# Nanobody variants against ribonuclease VapC

A loop tryptophan is the largest side chain at this site on ribonuclease VapC from Pseudomonadota. Around it lies a mostly helical surface that mixes hydrophobic residues, small alanines and glycines, and a few glutamines and arginines.

Target sequence: MLIDTDVLIWMTRGHAAAAARLQLISPWRISAVTYIELVQGCRDKQELKRIKQGLAQCDTCIVPVTASISARAMDLVDIYALSHNMQLGDALIAATALEHGNTVLTANAKHFGPVDGLRIELFTP

Starting nanobody sequence: QLQLVESGGGLVQAGGSMRLSCAASRNIGPGLTGWHRQAPGKQRELVAKIVWYNAEYADSVKGRFTISRDNTKNTVYLQMNSLKVEDTAVYYCAAWDDRDPRTYWGQGTQVTVSS

Predicted complex (target, then binder):
């Protein structure tokens, strides 16, 4: 299971059902893009410390953006950027999931719905 | 099934401090956990709850009680400072588990605050 950034953001804001869904996953798998987005969203050093400690305590696997993942993401935006307004982060997350055969856990299936061969589990906040 | 075991209760003088522990039988991750209490002749009330690092407290304990978690030990804590006689109650640990959508309760631990 590759966890999308939006589900983790719901949890970090105290959403009980998001935390409950994520507690069933061990270990967590996230893209390096998701890690970067979480850090960029921190408002102060305390929040950054909590993100790093919490990810470590949940045995989080951070999946790097490899050359092949980068190439897949370029192919995805070639197909879907104009037709479906595919964003940079979604393309990289989808490419990571396709490369590793992961299902994506997301709160917004519309981000990923057009991608052929991508498995999605919707989390409804 | 998820099992919760409280410890750390007992007798303490008013103004004192006490720390309660709730050990879970398995990793509950960032999930909703908390403490409730039931004083003699009263209904069970929420004291504190935590999701990730987001803690919420009953107004009667704000500034005196702190909830925290240590996922490496599958344990949630309640640090109780500046205790009052009104804090005398049985304290229950509670957790929610999406695999079985019900609240799990511990057996409770007695806290008695004497004047």
């Amino acid at each position: 299971m590759l966890i999308d950034t939006d589900v983790l953001i719901w949890m970090t804001r105290g959403h009980a059902a998001a935390a409950a869904r994520l507690q069933l996953i061990s270990p967590w798998r996230i893209s390096a893009v998701t890690y970067i987005e979480l850090v960029q969203g921190c408002r102060d050093k305390q929040e950054l410390k909590r993100i790093k400690q919490g990810l470590a305590q949940c045995d989080t696997c951070i999946v790097p953006v490899t050359a092949s993942i980068s190439a897949r993401a370029m192919d995805l935006v070639d197909i879907y950027a104009l037709s479906h307004n595919m964003q940079l982060g979604d393309a990289l997350i989808a490419a990571t999931a396709l490369e590793h055969g992961n299902t994506v856990l997301t709160a917004n299936a519309k981000h990923f719905g057009p991608v052929d061969g991508l498995r999605i589990e919707l989390f409804t906040p | 099934q998820l099992q919760l075991v409280e410890s750390g209760g007992g007798l303490v003088q008013a103004g004192g401090s006490m720390r309660l522990s709730c050990a879970a039988s398995r990793n509950i991750g960032p999930g909703l956990t908390g403490w409730h209490r039931q004083a003699p002749g009263k209904q069970r009330e929420l004291v504190a709850k935590i999701v990730w690092y987001n803690a919420e407290y009953a107004d009667s304990v704000k500034g005196r009680f702190t909830i925290s978690r240590d996922n490496t030990k599958n344990t949630v804590y309640l640090q109780m400072n500046s205790l009052k006689v009104e804090d005398t109650a049985v304290y229950y640990c509670a957790a929610w588990d999406d695999r079985d959508p019900r609240t799990y309760w511990g057996q409770g631990t007695q806290v008695t605050v004497s004047s």

Binding has not been measured, so every structure and effect described here is a computational prediction. Each design is made from the best design so far and compared with it.

## Y53F/D98K

Y53F in CDR2 and D98K in CDR3 together give a predicted gain. Without its hydroxyl, binder residue 53 loses a hydrogen bond to target Q57, but it still rests on target R50 and now meets G54. Binder K98 keeps the contacts with target A20 and L24 and adds a hydrogen bond from its backbone to Q23, while framework T72 reaches target Q57. Neither change can be credited separately, and both carry forward.

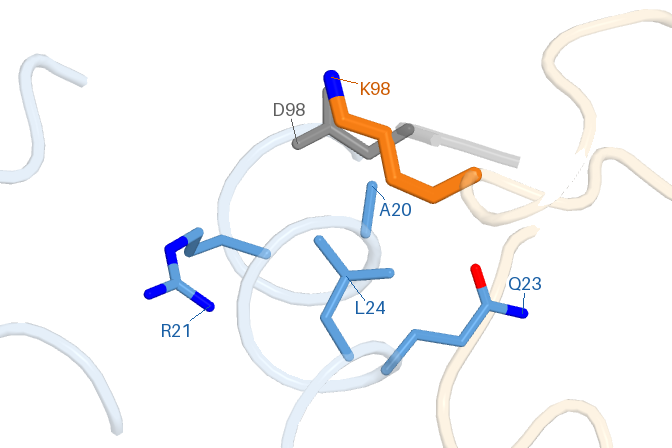
D98K beside target A20, R21, Q23 and L24, with the old side chain gray, the new one orange and target residues blue. Only one of the repeated predictions is pictured each time, with dashes for its possible hydrogen bonds; the text counts only contacts that most of the models share.

## W52L

W52L in CDR2 brings a large predicted loss. The binder's tryptophan lies against target M11, T12, W28 and G54, whereas the leucine variant cannot be placed reliably. Leucine is probably too small to span that patch.

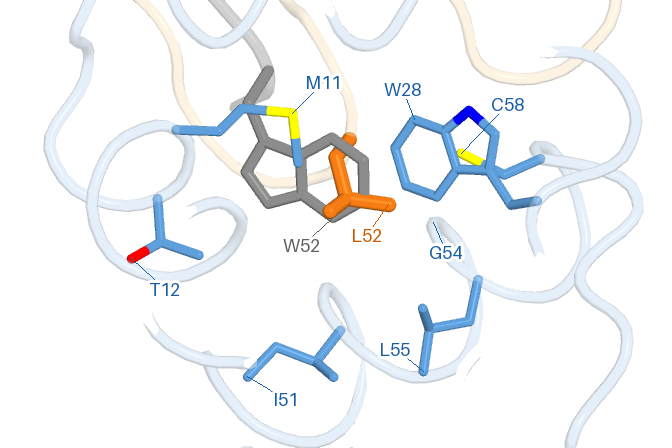
W52L among target M11, T12, W28 and G54.

## W52F

With W52F, the predicted loss is large. Phenylalanine keeps an aromatic ring at the position facing target M11 and W28, yet no dependable complex emerges. Aromatic character alone seems insufficient.

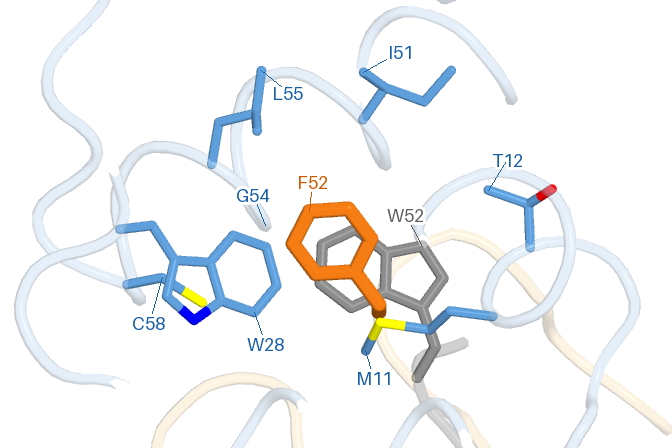
W52F with target M11, W28, I51 and G54.

## W52Y/R99N

Pairing W52Y with R99N in CDR3 produces a large predicted loss. The changes remove both the binder's tryptophan and an arginine that hydrogen-bonds to the backbone of target Q23, leaving the binding mode uncertain. The earlier replacements make position 52 the likelier cause, though this design cannot separate the two.

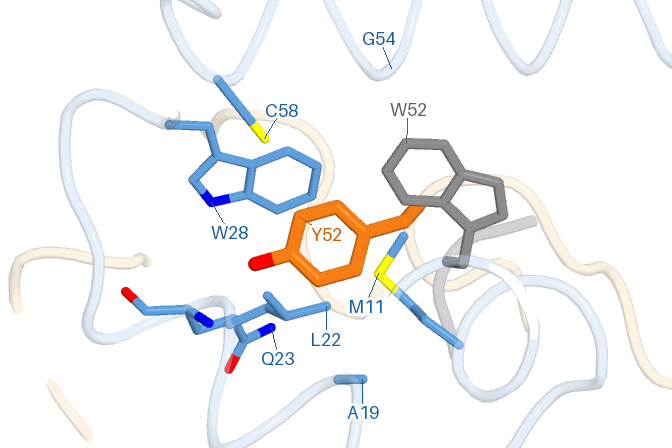
W52Y near target M11, A19, Q23 and W28.

## N54D

The CDR2 change N54D results in a large predicted loss. Binder N54 sits against the target's R13 and G14, and the variant has no trustworthy placement. Aspartate is nearly the same size, so its charge or the missing amide hydrogen-bond donor may be responsible, despite the nearby arginine.

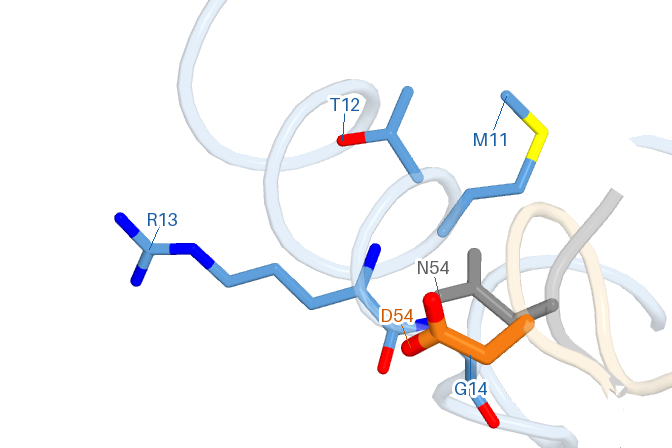
N54D laid onto the earlier design's pose, beside target T12, R13 and G14.

## P30I/F53S

A large predicted loss follows from P30I in CDR1 combined with F53S. Binder P30 fits against target M11, A19 and W28, and binder F53 covers target R50 and G54. The new contacts are unresolved, and losing either proline's rigidity or the phenyl surface could account for the result.

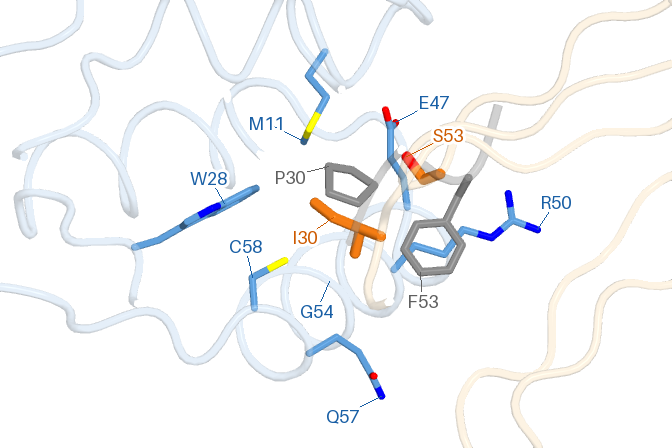
P30I/F53S with target M11, W28, R50 and G54.

## V51G/F53L

V51G and F53L, both in CDR2, lead to a large predicted loss. Binder V51 touches target G14 and A16, and glycine leaves no side chain to do so. Leucine also replaces the flat ring beside target R50. The model cannot settle on a complex, perhaps because the loop carrying binder W52 becomes looser.

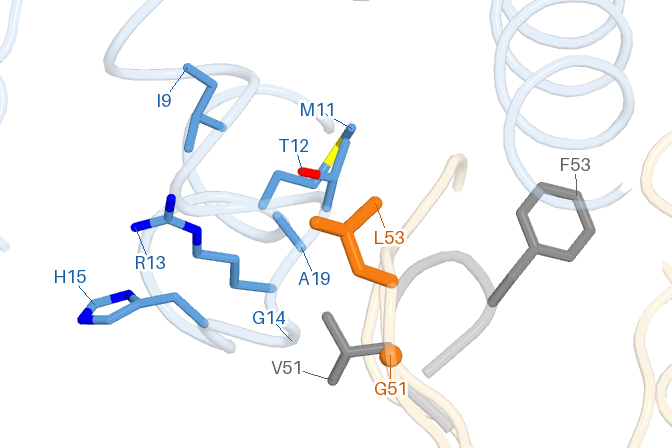
V51G/F53L superimposed on the earlier design's pose, near target M11, T12, R13 and G14.

## N27L

N27L in CDR1 registers a predicted loss. The asparagine only grazes target Q57, and the leucine variant has no clear placement. So light a contact does not explain the result.

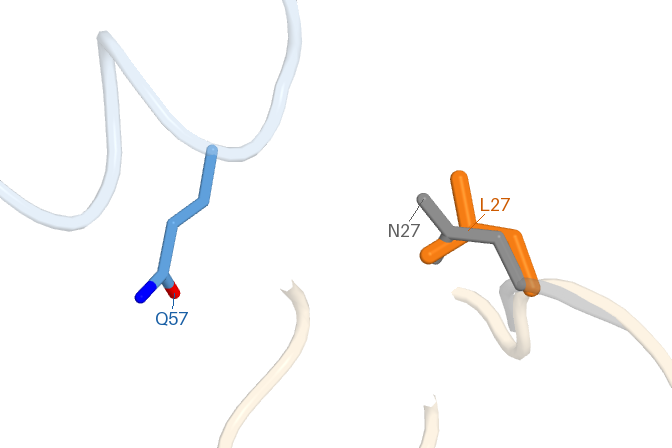
N27L laid onto the earlier design's pose, with target Q57.

## D97P/K98Q

In CDR3, D97P/K98Q yields a predicted loss. Binder D97 hardly meets target Q23, but binder K98 bonds to it through the backbone and lies against target A20 and L24. Proline might distort this stretch of backbone, although the variant's geometry is uncertain and glutamine may contribute.

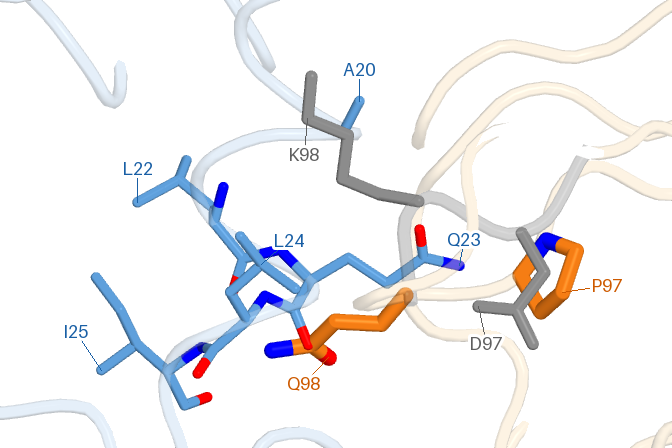
D97P/K98Q overlaid on the earlier design's pose, beside target A20, Q23 and L24.

## G31L/R99E

Combining G31L in CDR1 with R99E gives a predicted loss. Where glycine only brushes target A19 and Q23, leucine presses against target M11, Q23 and W28. Its neighbor, binder P30, trades target M11 and A19 for C58, and the backbone of binder I28 loses its hydrogen bond to target Q23. Binder E99 gives up the arginine's bond to Q23 and finds no stable partner.

Binder N71 gains a hydrogen bond to target Q57, and binder W96 gains packing on target Q23, but these apparently do not compensate. Leucine may be crowding the proline out, though the charge reversal could matter too.

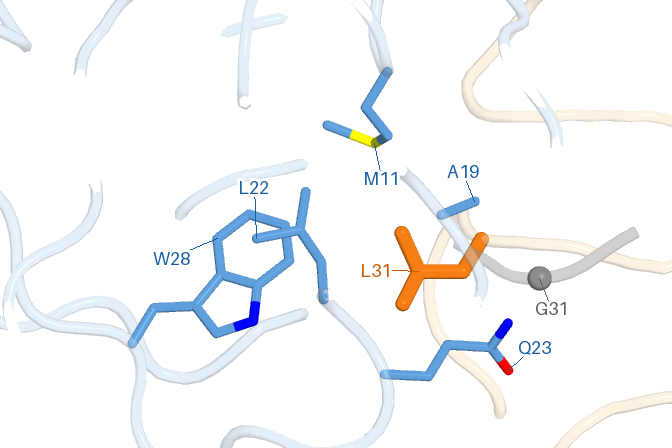
G31L among target M11, A19, Q23 and W28.

## W96Y

W96Y in CDR3 brings a large predicted gain. In the best design so far, the tryptophan merely skims target Q23. Tyrosine rests on target A20 and hydrogen-bonds to Q23 through its own backbone, while binder L32 comes against target A16. The smaller ring plausibly lets the nanobody sit closer to this alanine-rich helix. W96Y carries forward with Y53F/D98K.

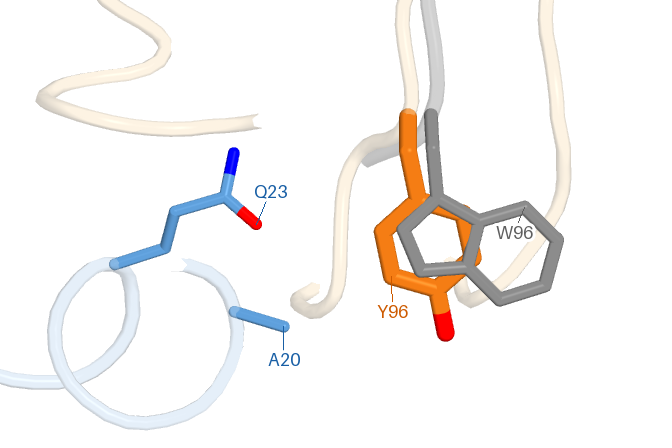
W96Y beside target A20 and Q23.

## Y96W/R99L

For Y96W/R99L, the outcome is a large predicted loss. The design undoes the tyrosine's fit at target A20 and Q23 and removes an arginine that touches target L24 and bonds to the Q23 backbone. No reliable complex remains. The reversal could be enough by itself, so the effect of R99L is unclear.

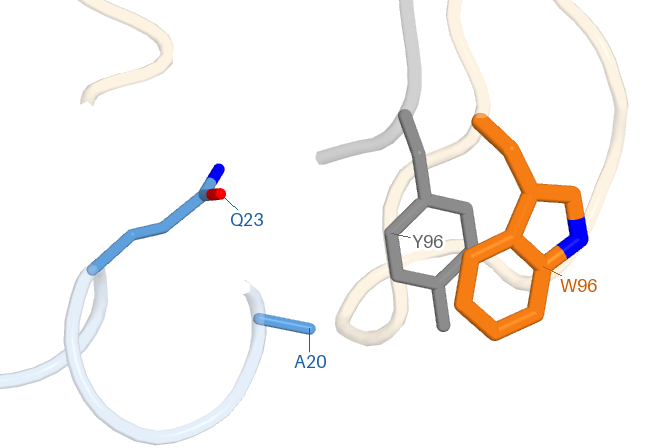
Y96W with target A20 and Q23.

## W52F with Y96 in place

W52F on this background causes a large predicted loss. Binder W52 now reaches target I51 and L55 as well as M11, T12, W28 and G54, while the phenylalanine variant lacks a convincing placement. The revised CDR3 evidently does not make up for the smaller ring.

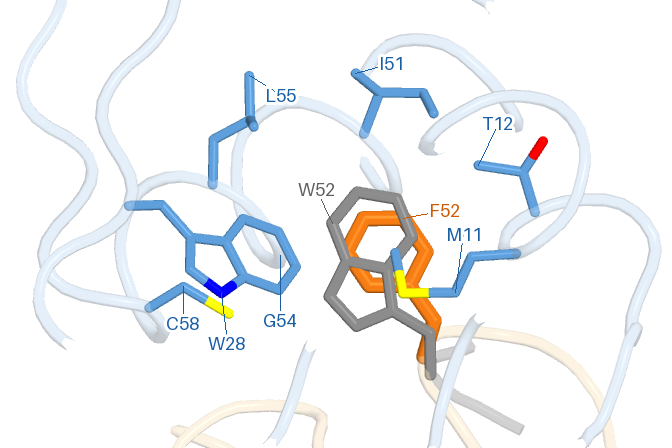
W52F among target M11, W28, I51 and L55.

## G31Y/W52F

Together, G31Y and W52F amount to a large predicted loss. Tyrosine adds bulk where glycine lightly meets target A19 and Q23, but the complex is too uncertain to show where it goes. W52F alone does comparable harm, so the design shows only that G31Y fails to rescue it.

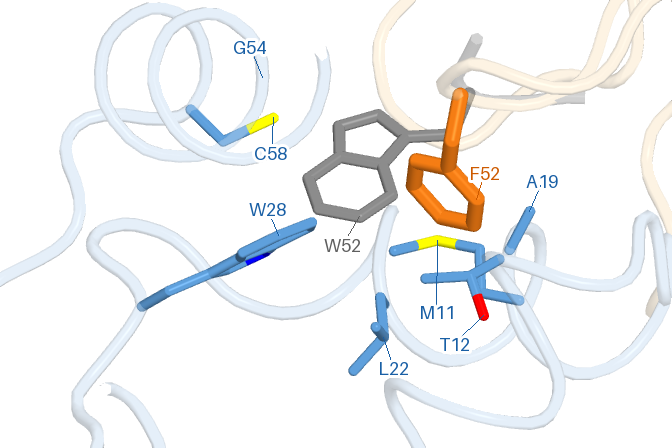
W52F laid onto the earlier design's pose, near target M11, T12, W28 and G54.

## L32P/W52F

L32P in CDR1, joined with W52F, shows a large predicted loss. Proline replaces the leucine resting on target A16 and restricts the backbone. With no credible binding mode and W52F also present, proline's own cost is unknown.

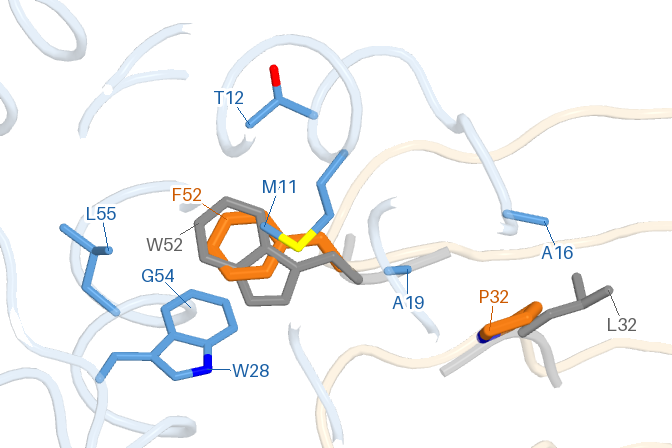
L32P/W52F with target M11, A16, A19 and W28.

## K98A

K98A in CDR3 gives a predicted gain. Alanine keeps the lysine's contacts with target A20, Q23 and L24, including the hydrogen bond from the binder's backbone to Q23. The unchanged contacts do not explain the gain, but they suggest that neither a long side chain nor a positive charge is needed here. K98A is kept.

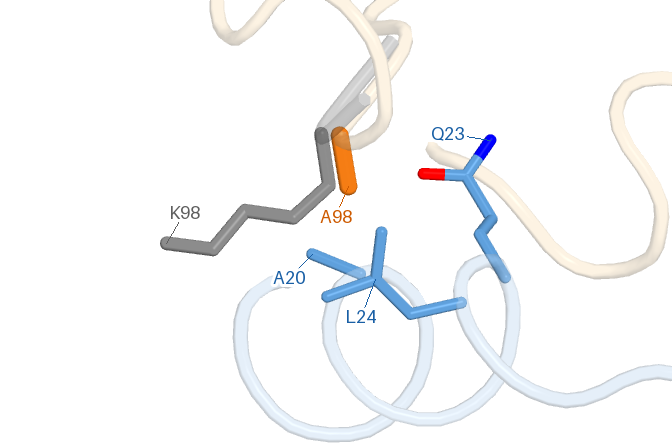
K98A beside target A20, Q23 and L24.

## Y53F/W96Y/D98A

The best design overall differs from the start by Y53F/W96Y/D98A. It represents a large predicted gain over the starting nanobody, and its interface is modelled with confidence.

Final sequence: QLQLVESGGGLVQAGGSMRLSCAASRNIGPGLTGWHRQAPGKQRELVAKIVWFNAEYADSVKGRFTISRDNTKNTVYLQMNSLKVEDTAVYYCAAYDARDPRTYWGQGTQVTVSS

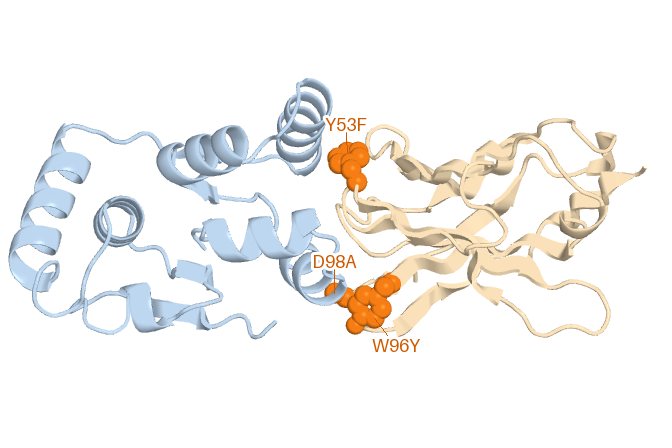
The whole final complex, with the target pale blue, the binder pale orange and the side chains of Y53F/W96Y/D98A as orange spheres.

## What the predictions favor against VapC

The predictions most clearly favor tryptophan at binder position 52, where its broad double ring spans target M11, T12, W28, I51 and G54. Nearby, they prefer neutral asparagine to aspartate at binder position 54, against target R13 and G14.

Along the target helix bearing A20, Q23 and L24, they favor less bulk: tyrosine over tryptophan at binder position 96, and alanine over lysine at 98. Target Q23 hydrogen-bonds with the backbones of binder I28, Y96 and A98, so loop placement probably matters as much as side-chain chemistry there.

Binder P30, L32, V51 and F53 supply the surrounding nonpolar contacts, and binder R99 meets target L24. These are reasonable to retain, though none is tested alone. The models argue against shrinking binder W52, putting aspartate at 54 or putting leucine at 27. On the weaker evidence of paired changes, they also discourage bulk at binder position 31 and proline at 97.